Side-chain swaps in a nanobody designed against a DUF2969 protein

The target is a DUF2969 domain-containing protein from Loigolactobacillus.

Target sequence: MAKQPTKIELKLQDEQLAGKTVQAVFDGKKQIGTIEEVDARHFQVLRPSGDTFIARSFNDGLNELIMAYHLHK

Starting nanobody, numbered sequentially along the chain: EVQLVESGGGLVQPGGSLRLSCAASGFTSSNVVMSWVRQAPGKGLEWIGEINSGGTYIYNPSLKSLVTISRDNSKNTLYLQMNSLRAEDTATYYCTAFDKFGPGGGTVILYWGQGTTVTVSS

Modelled complex:
Amino acid sequence: MAKQPTKIELKLQDEQLAGKTVQAVFDGKKQIGTIEEVDARHFQVLRPSGDTFIARSFNDGLNELIMAYHLHK
Amino acid sequence: EVQLVESGGGLVQPGGSLRLSCAASGFTSSNVVMSWVRQAPGKGLEWIGEINSGGTYIYNPSLKSLVTISRDNSKNTLYLQMNSLRAEDTATYYCTAFDKFGPGGGTVILYWGQGTTVTVSS
């Protein structure tokens, strides 16, 4: 019996903010946060609550947004 | 079709070691990032670390001395070696994969395995 992973489909939309490109993350029409690459190891993540934090990679930030979003449902 | 299969979880005594495995298959892109994350009971998600398609490892600094991530490319398998385990390391450990070049239209697909449970207890 093969195990099937959980599949989470999201949309990324490039936005310009203060002359920098950030990626807005959407679940359907709902924006669940943004991720900005500051450098190769620092990604500024903004939650819908307005909280920010620094993730170590894009994937780290994305997982944090998904878990935070699901925990508030 | 994508598959992520974790294994290696179980009950271990404090001070013990455990190696988790994540067998991956079915990805159509060469730009896939694989990672390990964990969630302790009643806690939020904690990212452990990752390896990108170029072979660069990135770790959560607070966990770097406790864990080692490695990959066997011949088996498409990612490993998490954990040492000196403590009760606070009790958690469900997930393998994840991220393919930024998934289906068109800006769509991104994040895959999460079912998780494997590690319990550190006397």
């Amino acid at each position: 019996m093969a195990k099937q992973p959980t599949k989470i489909e999201l949309k990324l939309q490039d936005e310009q903010l203060a002359g920098k490109t950030v990626q807005a993350v959407f679940d359907g029409k709902k924006q669940i946060g943004t991720i900005e690459e500051v450098d190769a190891r620092h990604f500024q993540v903004l939650r819908p609550s307005g909280d920010t934090f620094i993730a170590r990679s894009f994937n780290d930030g994305l997982n944090e947004l998904i878990m935070a979003y699901h925990l508030h449902k | 079709e994508v598959q992520l299969v974790e294994s290696g979880g179980g009950l271990v005594q404090p001070g013990g070691s455990l190696r988790l495995s994540c067998a991956a298959s079915g990805f159509t892109s060469s730009n896939v990032v694989m990672s390990w994350v964990r969630q302790a009971p009643g806690k939020g998600l904690e990212w452990i670390g990752e390896i990108n398609s170029g072979g660069t490892y990135i770790y959560n600094p607070s966990l770097k001395s406790l864990v080692t991530i490695s990959r066997d490319n011949s088996k498409n398998t990612l490993y998490l070696q954990m040492n000196s385990l403590r009760a606070e390391d009790t958690a469900t450990y997930y393998c994840t994969a991220f393919d930024k070049f998934g289906p068109g239209g800006g769509t991104v697909i994040l895959y999460w395995g079912q998780g494997t449970t590690v319990t550190v207890s006397s």

All structures and binding effects here are computed estimates that experiments would have to confirm.

What does G104S, a swap in the nanobody's CDR3 loop, do to the starting design?

Result: The modelled interaction is essentially unchanged. Neither glycine nor serine makes a lasting contact with the target here. The starting design remains the parent, the best version so far, on which each new design is built and against which it is judged.

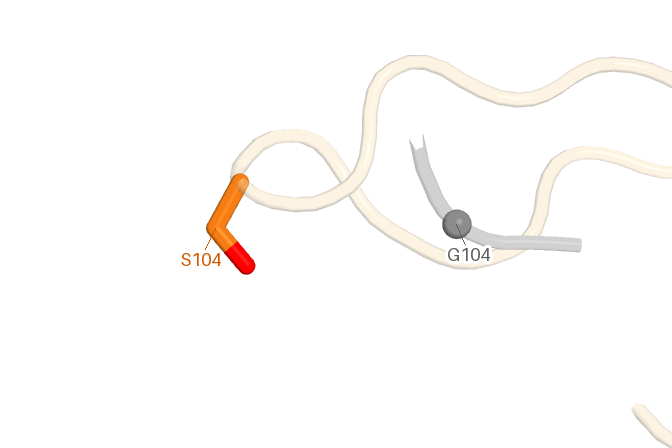
G104S, with no target residue near enough to draw; close-ups show old side chains in gray, new ones in orange and target residues in blue. The close-ups each come from a single predicted structure, whose polar contacts are dashed; the description keeps to bonds found in a majority of the models.

What happens with T107V/Y111M, further along CDR3?

Result: The modelled interaction gets weaker. In the parent, T107 rests against the target's E9, and Y111 against its P5 and K7. The swaps remove a hydroxyl and an aromatic ring, and the new design has no reliably predicted placement on the target, so neither can be singled out.

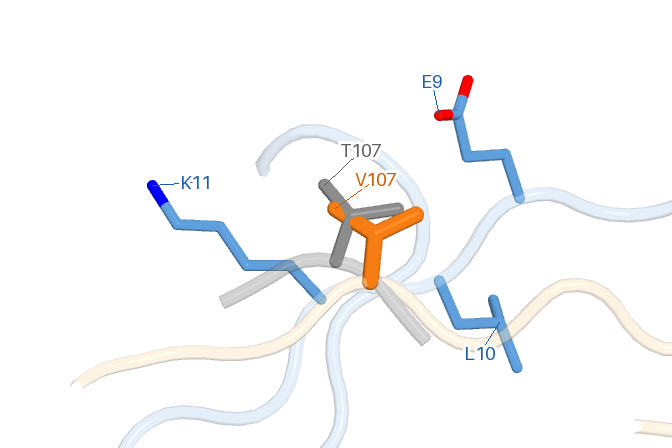
T107V beside target residues E9, L10 and K11.

How does Y111E fare on its own?

Result: It weakens the modelled interaction. Glutamate might seem a natural partner for the target's positively charged K7, but no dependable bound arrangement emerges. A charge is probably a poor substitute for the broad ring that lies against the target's P5 and K7.

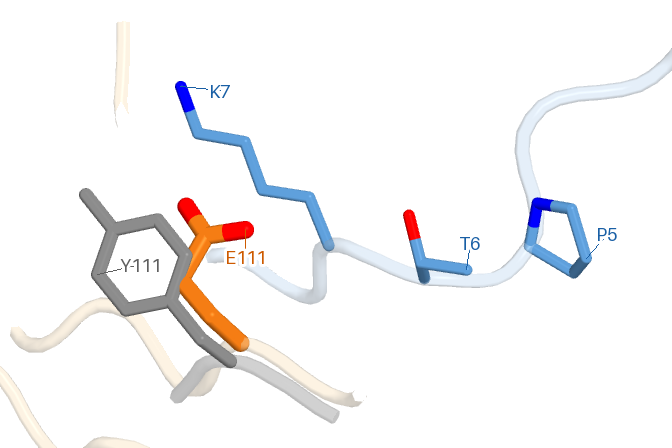
Y111E with target residues P5, T6 and K7.

What if G106K gives a CDR3 glycine a long, charged side chain?

Result: The modelled interaction gets stronger. Glycine offers only a backbone hydrogen bond to the target's L12. Lysine keeps that bond, leans on L12, and adds a salt bridge to the target's D14 and a hydrogen bond to its Q23. Nearby, the binder's I109 picks up contact with target E9. Reaching these extra partners without losing the backbone pairing likely explains the gain, and this design becomes the parent.

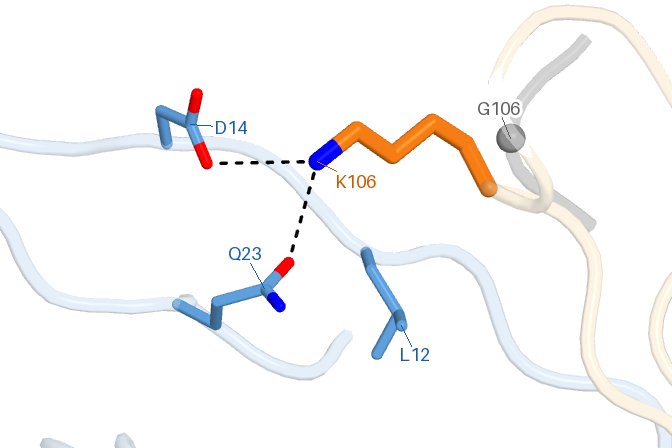
G106K among target residues L12, D14 and Q23.

What comes of placing two glutamines in CDR3 with V108Q/I109Q?

Result: The modelled interaction becomes much weaker. The parent's V108 pairs its backbone with target L10 and sets its side chain against target L12, while I109 touches the target's K7 and E9. With both made polar, the binding mode is uncertain. Lost hydrophobic contact along this target strand is a plausible cause.

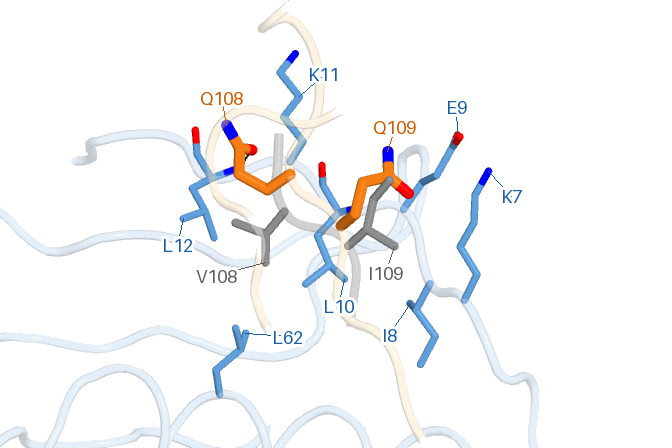
V108Q/I109Q alongside target residues K7 through L12, and L62.

How about E50D/Y111R, which alters CDR2 and CDR3 together?

Result: This pair makes the modelled interaction weaker. D50 preserves the hydrogen bond that E50 makes to target S57. R111 still touches target K7, but brings a positive charge close to another and gives up tyrosine's contact with target P5. The binder's F98 also loses touch with target N59. Repulsion may contribute, though the two swaps are not separated.

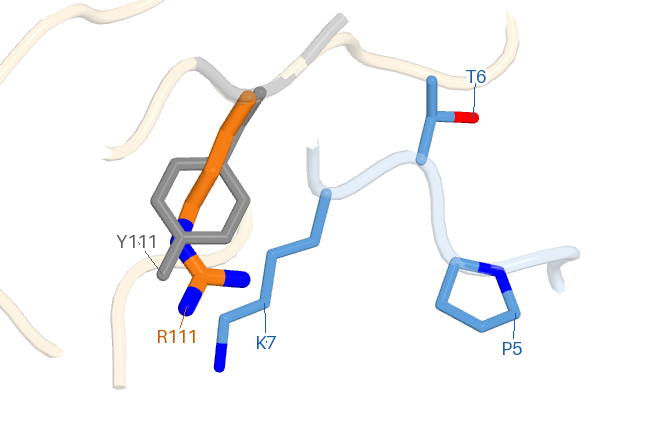
Y111R next to the target's P5, T6 and K7.

What does trimming the tyrosine to a methyl group with Y111A do?

Result: A far weaker modelled interaction follows, with no trustworthy picture of the complex. Alanine is presumably too short to cover the surface that tyrosine meets on the target's P5 and K7.

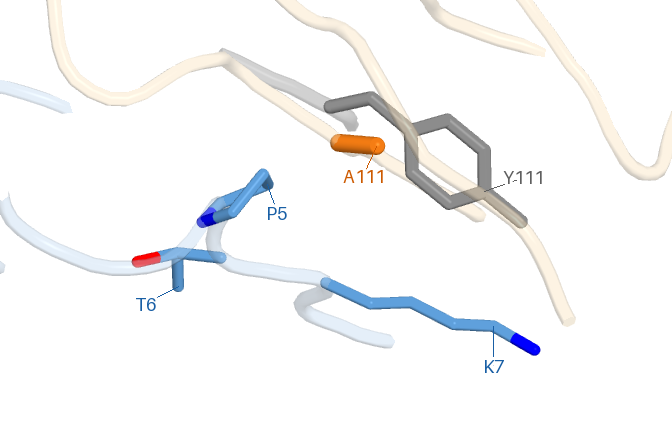
Y111A with the target's P5, T6 and K7.

And Y111F, which removes only the hydroxyl?

Result: The modelled interaction weakens here too. Phenylalanine lies against the target's P5 and K7 just as tyrosine does, so the contacts do not explain the difference. The ring alone appears not to supply everything that tyrosine does.

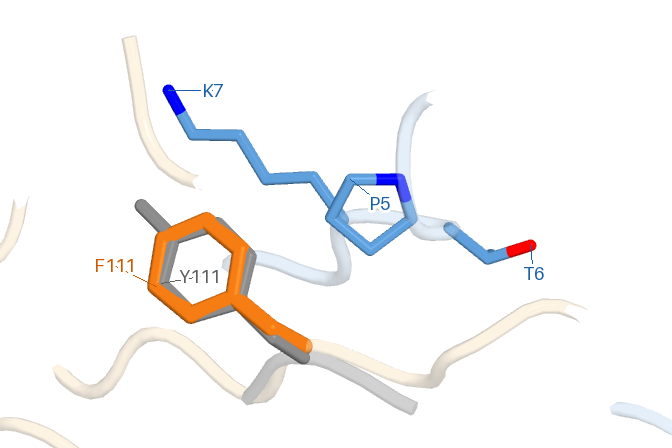
Y111F beside target residues P5, T6 and K7.

What is the effect of T107S, which takes away one methyl group?

Result: The modelled interaction gets weaker. In the parent, T107 hydrogen bonds to the target's K11 and nestles against both its E9 and K11. Serine retains the bond but loses the packing, which suggests that threonine's extra carbon is useful on this face of the strand.

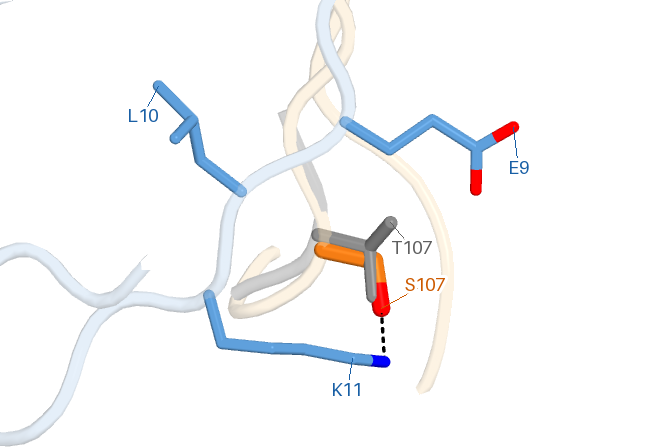
T107S near target residues E9, L10 and K11.

What happens when V108K puts a charge at the next position?

Result: The modelled interaction is much weaker, and the nanobody's placement becomes unreliable. Valine suits a strand-like backbone and offers a nonpolar surface to the target's L12. A long, charged lysine probably fits that setting badly and may disturb the backbone bond to target L10.

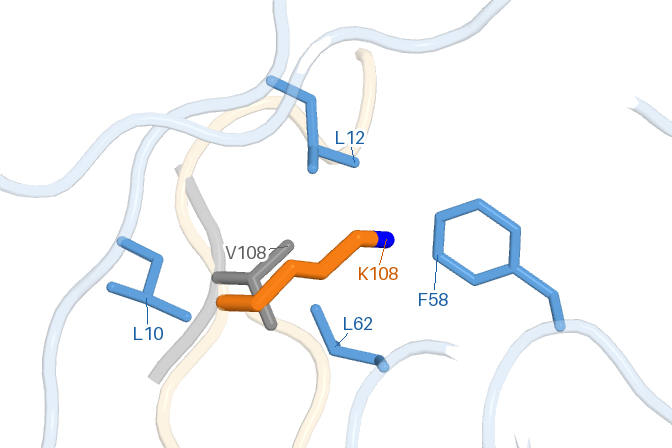
V108K with target residues L10, L12, F58 and L62.

How does I109K/L110A, replacing two hydrophobic CDR3 residues, compare with the parent?

Result: It strengthens the modelled interaction. K109 keeps isoleucine's contact with target E9 but no longer packs against target K7, whose like charge is now close by. A110 holds the backbone bond to target I8 while giving up leucine's contact with target I66. Elsewhere, the binder's T96 gains a hydrogen bond to target N63, and its W112 reaches I66. A smaller residue at 110 may let these neighbors settle against the target's helix, but neither swap is tested alone. Both carry forward into the new parent.

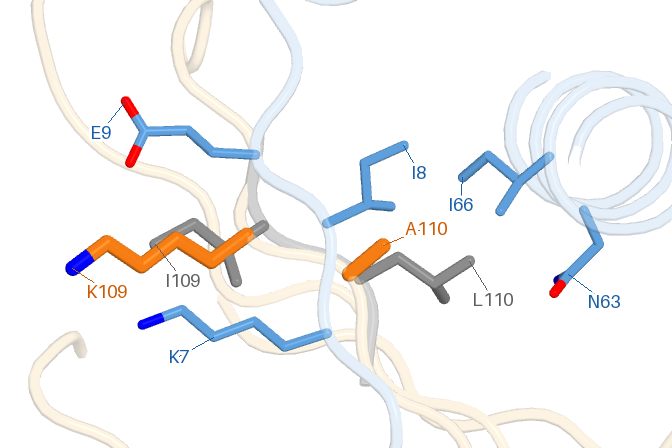
I109K/L110A among target residues K7, I8, E9, N63 and I66.

What about F98L/T107W, which removes one aromatic side chain from CDR3 and adds another?

Result: The modelled interaction holds about steady, so the parent stays. F98 touches N59, L62, N63 and I66 on the target's helix, and leucine keeps all but I66. W107 loses threonine's hydrogen bond to target K11 but spreads across the target's E9, L10 and K11. The binder's F101 and A110 gain contacts, while its K100 loses a hydrogen bond to N59. These gains and losses may cancel.

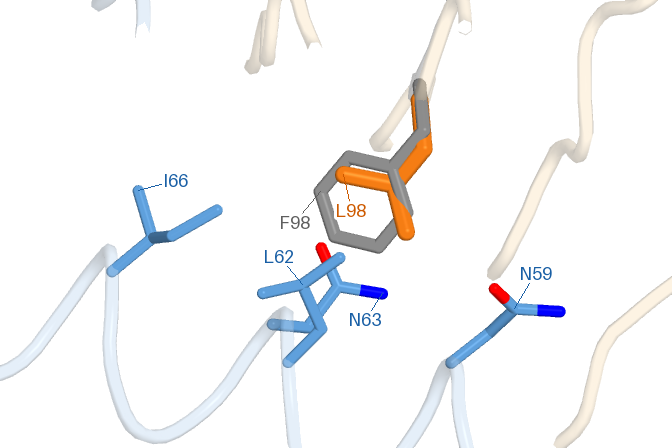
F98L facing target residues N59, L62, N63 and I66.

What if A110G removes that position's side chain altogether?

Result: There is little change in the modelled interaction, and the parent keeps alanine. Glycine makes the same backbone bond to target I8, although the binder's E50 loses its hold on target N59 and its T96 no longer bonds to target N63. Position 110 seems to contribute mainly through its backbone.

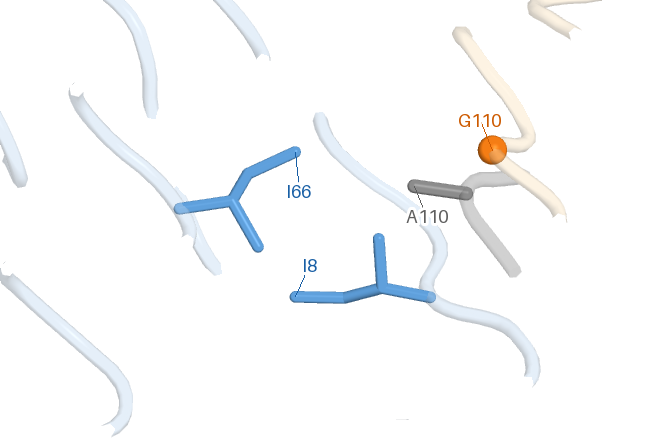
A110G with target residues I8 and I66.

Where does F98H/A110Y lead?

Result: The modelled interaction gets far weaker. H98 exchanges phenylalanine's broad contact with the helix for a hydrogen bond to target N59. Y110 keeps its backbone bond, touches the target's N63 and I66, and hydrogen bonds to N63. Meanwhile, the binder's T96 and K100 lose their bonds to the helix. Lost nonpolar packing at 98, crowding at 110, or both could outweigh the new contacts.

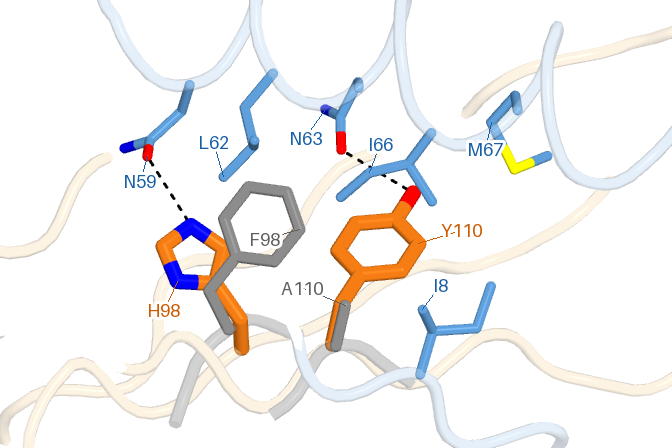
F98H/A110Y amid target residues I8, N59, L62, N63, I66 and M67.

What do the neighboring CDR3 swaps D99E/K100Y bring?

Result: The modelled interaction grows stronger. Neither acidic residue at 99 has a steady partner on the target, and Y100 hydrogen bonds to target N59 as lysine does. The binder's W112 even loses contact with target I66, so the contacts offer no clear explanation. Both swaps pass into the parent, with the credit unresolved.

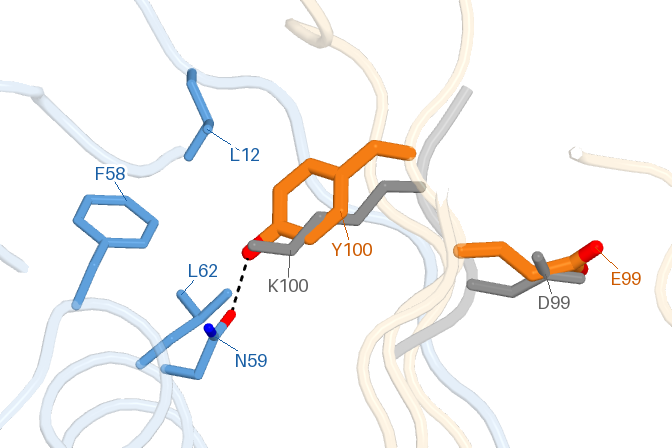
D99E/K100Y near target residues L12, F58, N59 and L62.

How does the design respond to shorter side chains in E50T/T96S?

Result: Its modelled interaction weakens sharply. E50 in CDR2 hydrogen bonds to the target's S57 and N59, whereas threonine makes no lasting contact. S96 preserves the bond to target N63, and new packing by the binder's L45, A110 and W112 does not make up the difference. The lost bonds at 50 are the likelier cause, though that swap is not isolated.

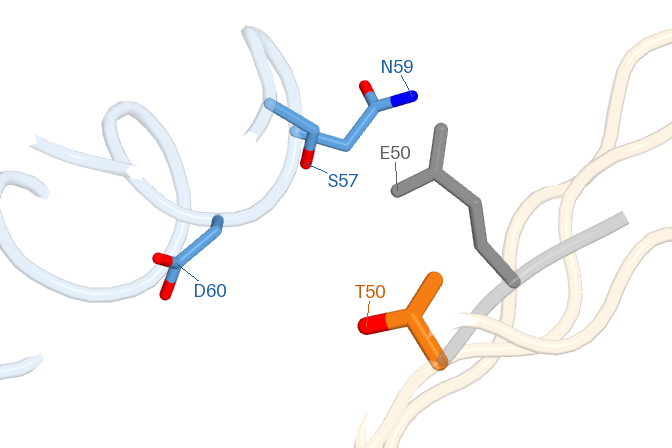
E50T opposite target residues S57, N59 and D60.

What follows from F98R/V108T?

Result: The modelled interaction is far weaker, and no convincing complex is predicted. Arginine puts a charge where phenylalanine meets the target's L62 and I66, and threonine adds a hydroxyl where valine meets its L12. Either or both may be too polar for these hydrophobic partners.

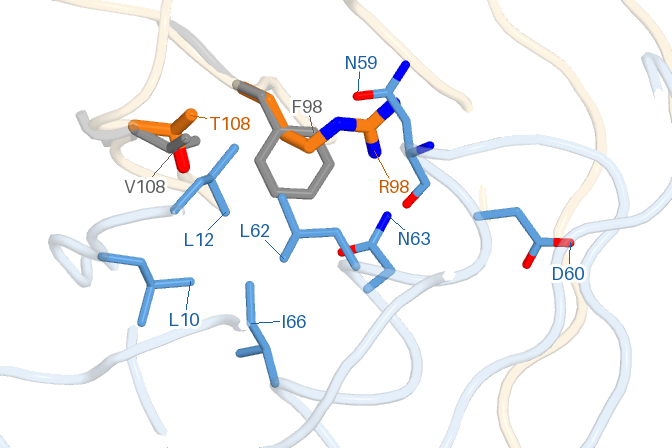
F98R/V108T overlaid on the parent's pose, with target residues including L10, L12, L62 and I66.

How does F98V/T107Y play out?

Result: The modelled interaction stays roughly level, and the parent is retained. Of phenylalanine's contacts, V98 keeps only target L62. Y107 touches target K11 but loses the hydrogen bond to it and the contact with target E9, and the binder's E50 stops bonding to target N59. New packing of Y100 against target F58 and V108 against target L10 may compensate.

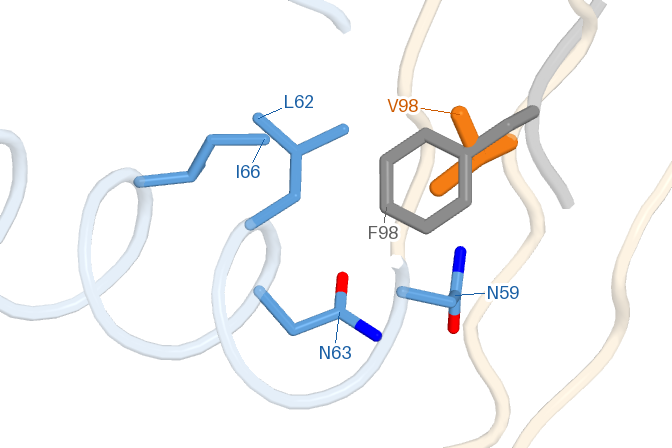
F98V beside target residues N59, L62, N63 and I66.

What happens when F98L/Y100L turns two aromatic residues into leucines?

Result: The modelled interaction gets weaker. L98 again falls short of target I66, and L100 loses tyrosine's hydrogen bond to target N59 without finding another partner. Since F98L is tolerated alongside T107W, suspicion leans toward Y100L, though that earlier pairing could mask a cost.

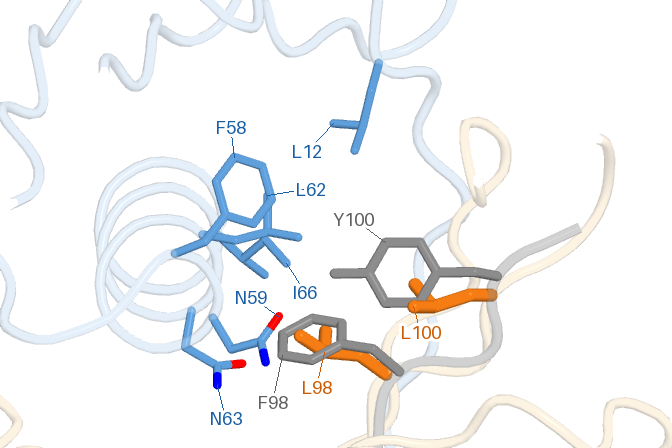
F98L/Y100L with target residues L12, F58, N59, L62, N63 and I66.

The best design overall carries D99E/K100Y/G106K/I109K/L110A. Its modelled interaction is much stronger than the starting design's, and its interface is predicted with moderate confidence.

Final sequence: EVQLVESGGGLVQPGGSLRLSCAASGFTSSNVVMSWVRQAPGKGLEWIGEINSGGTYIYNPSLKSLVTISRDNSKNTLYLQMNSLRAEDTATYYCTAFEYFGPGGKTVKAYWGQGTTVTVSS

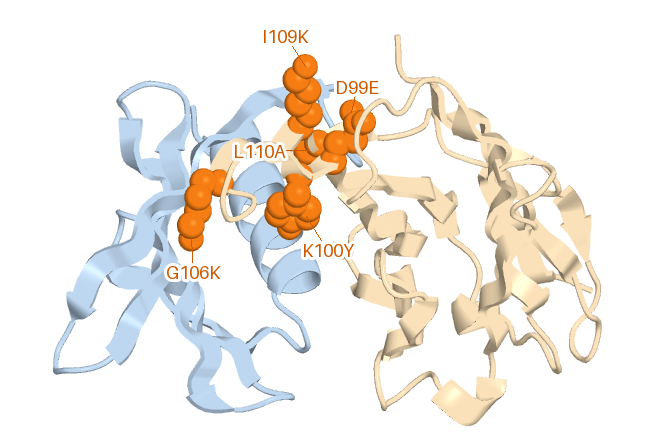
The final complex, with the target in pale blue, the nanobody in pale orange and the swapped side chains as orange spheres.

For this target, the predictions favor a CDR3 that runs alongside a target strand, with binder positions 106, 108, 110 and framework 112 making backbone bonds to the target's L12, L10, I8 and T6. Along that stretch they favor lysine at 106 to reach target D14 and Q23, nonpolar valine at 108 against target L12, and tyrosine at 111 against target K7. Position 107 seems to need more packing surface than serine offers, while 110 can be small, with alanine favored in combination with K109.

Around the target's helix, the predictions favor a hydrophobic residue at binder position 98 against target L62, flanked by hydrogen bonds: E50 to target S57 and N59, T96 to target N63, and Y100, introduced with E99, to N59. The changes to avoid, though several are seen only in pairs, are polar or charged residues at 98 and 108, shorter side chains at 50, tyrosine at 110, leucine at 100, and every tested replacement for Y111.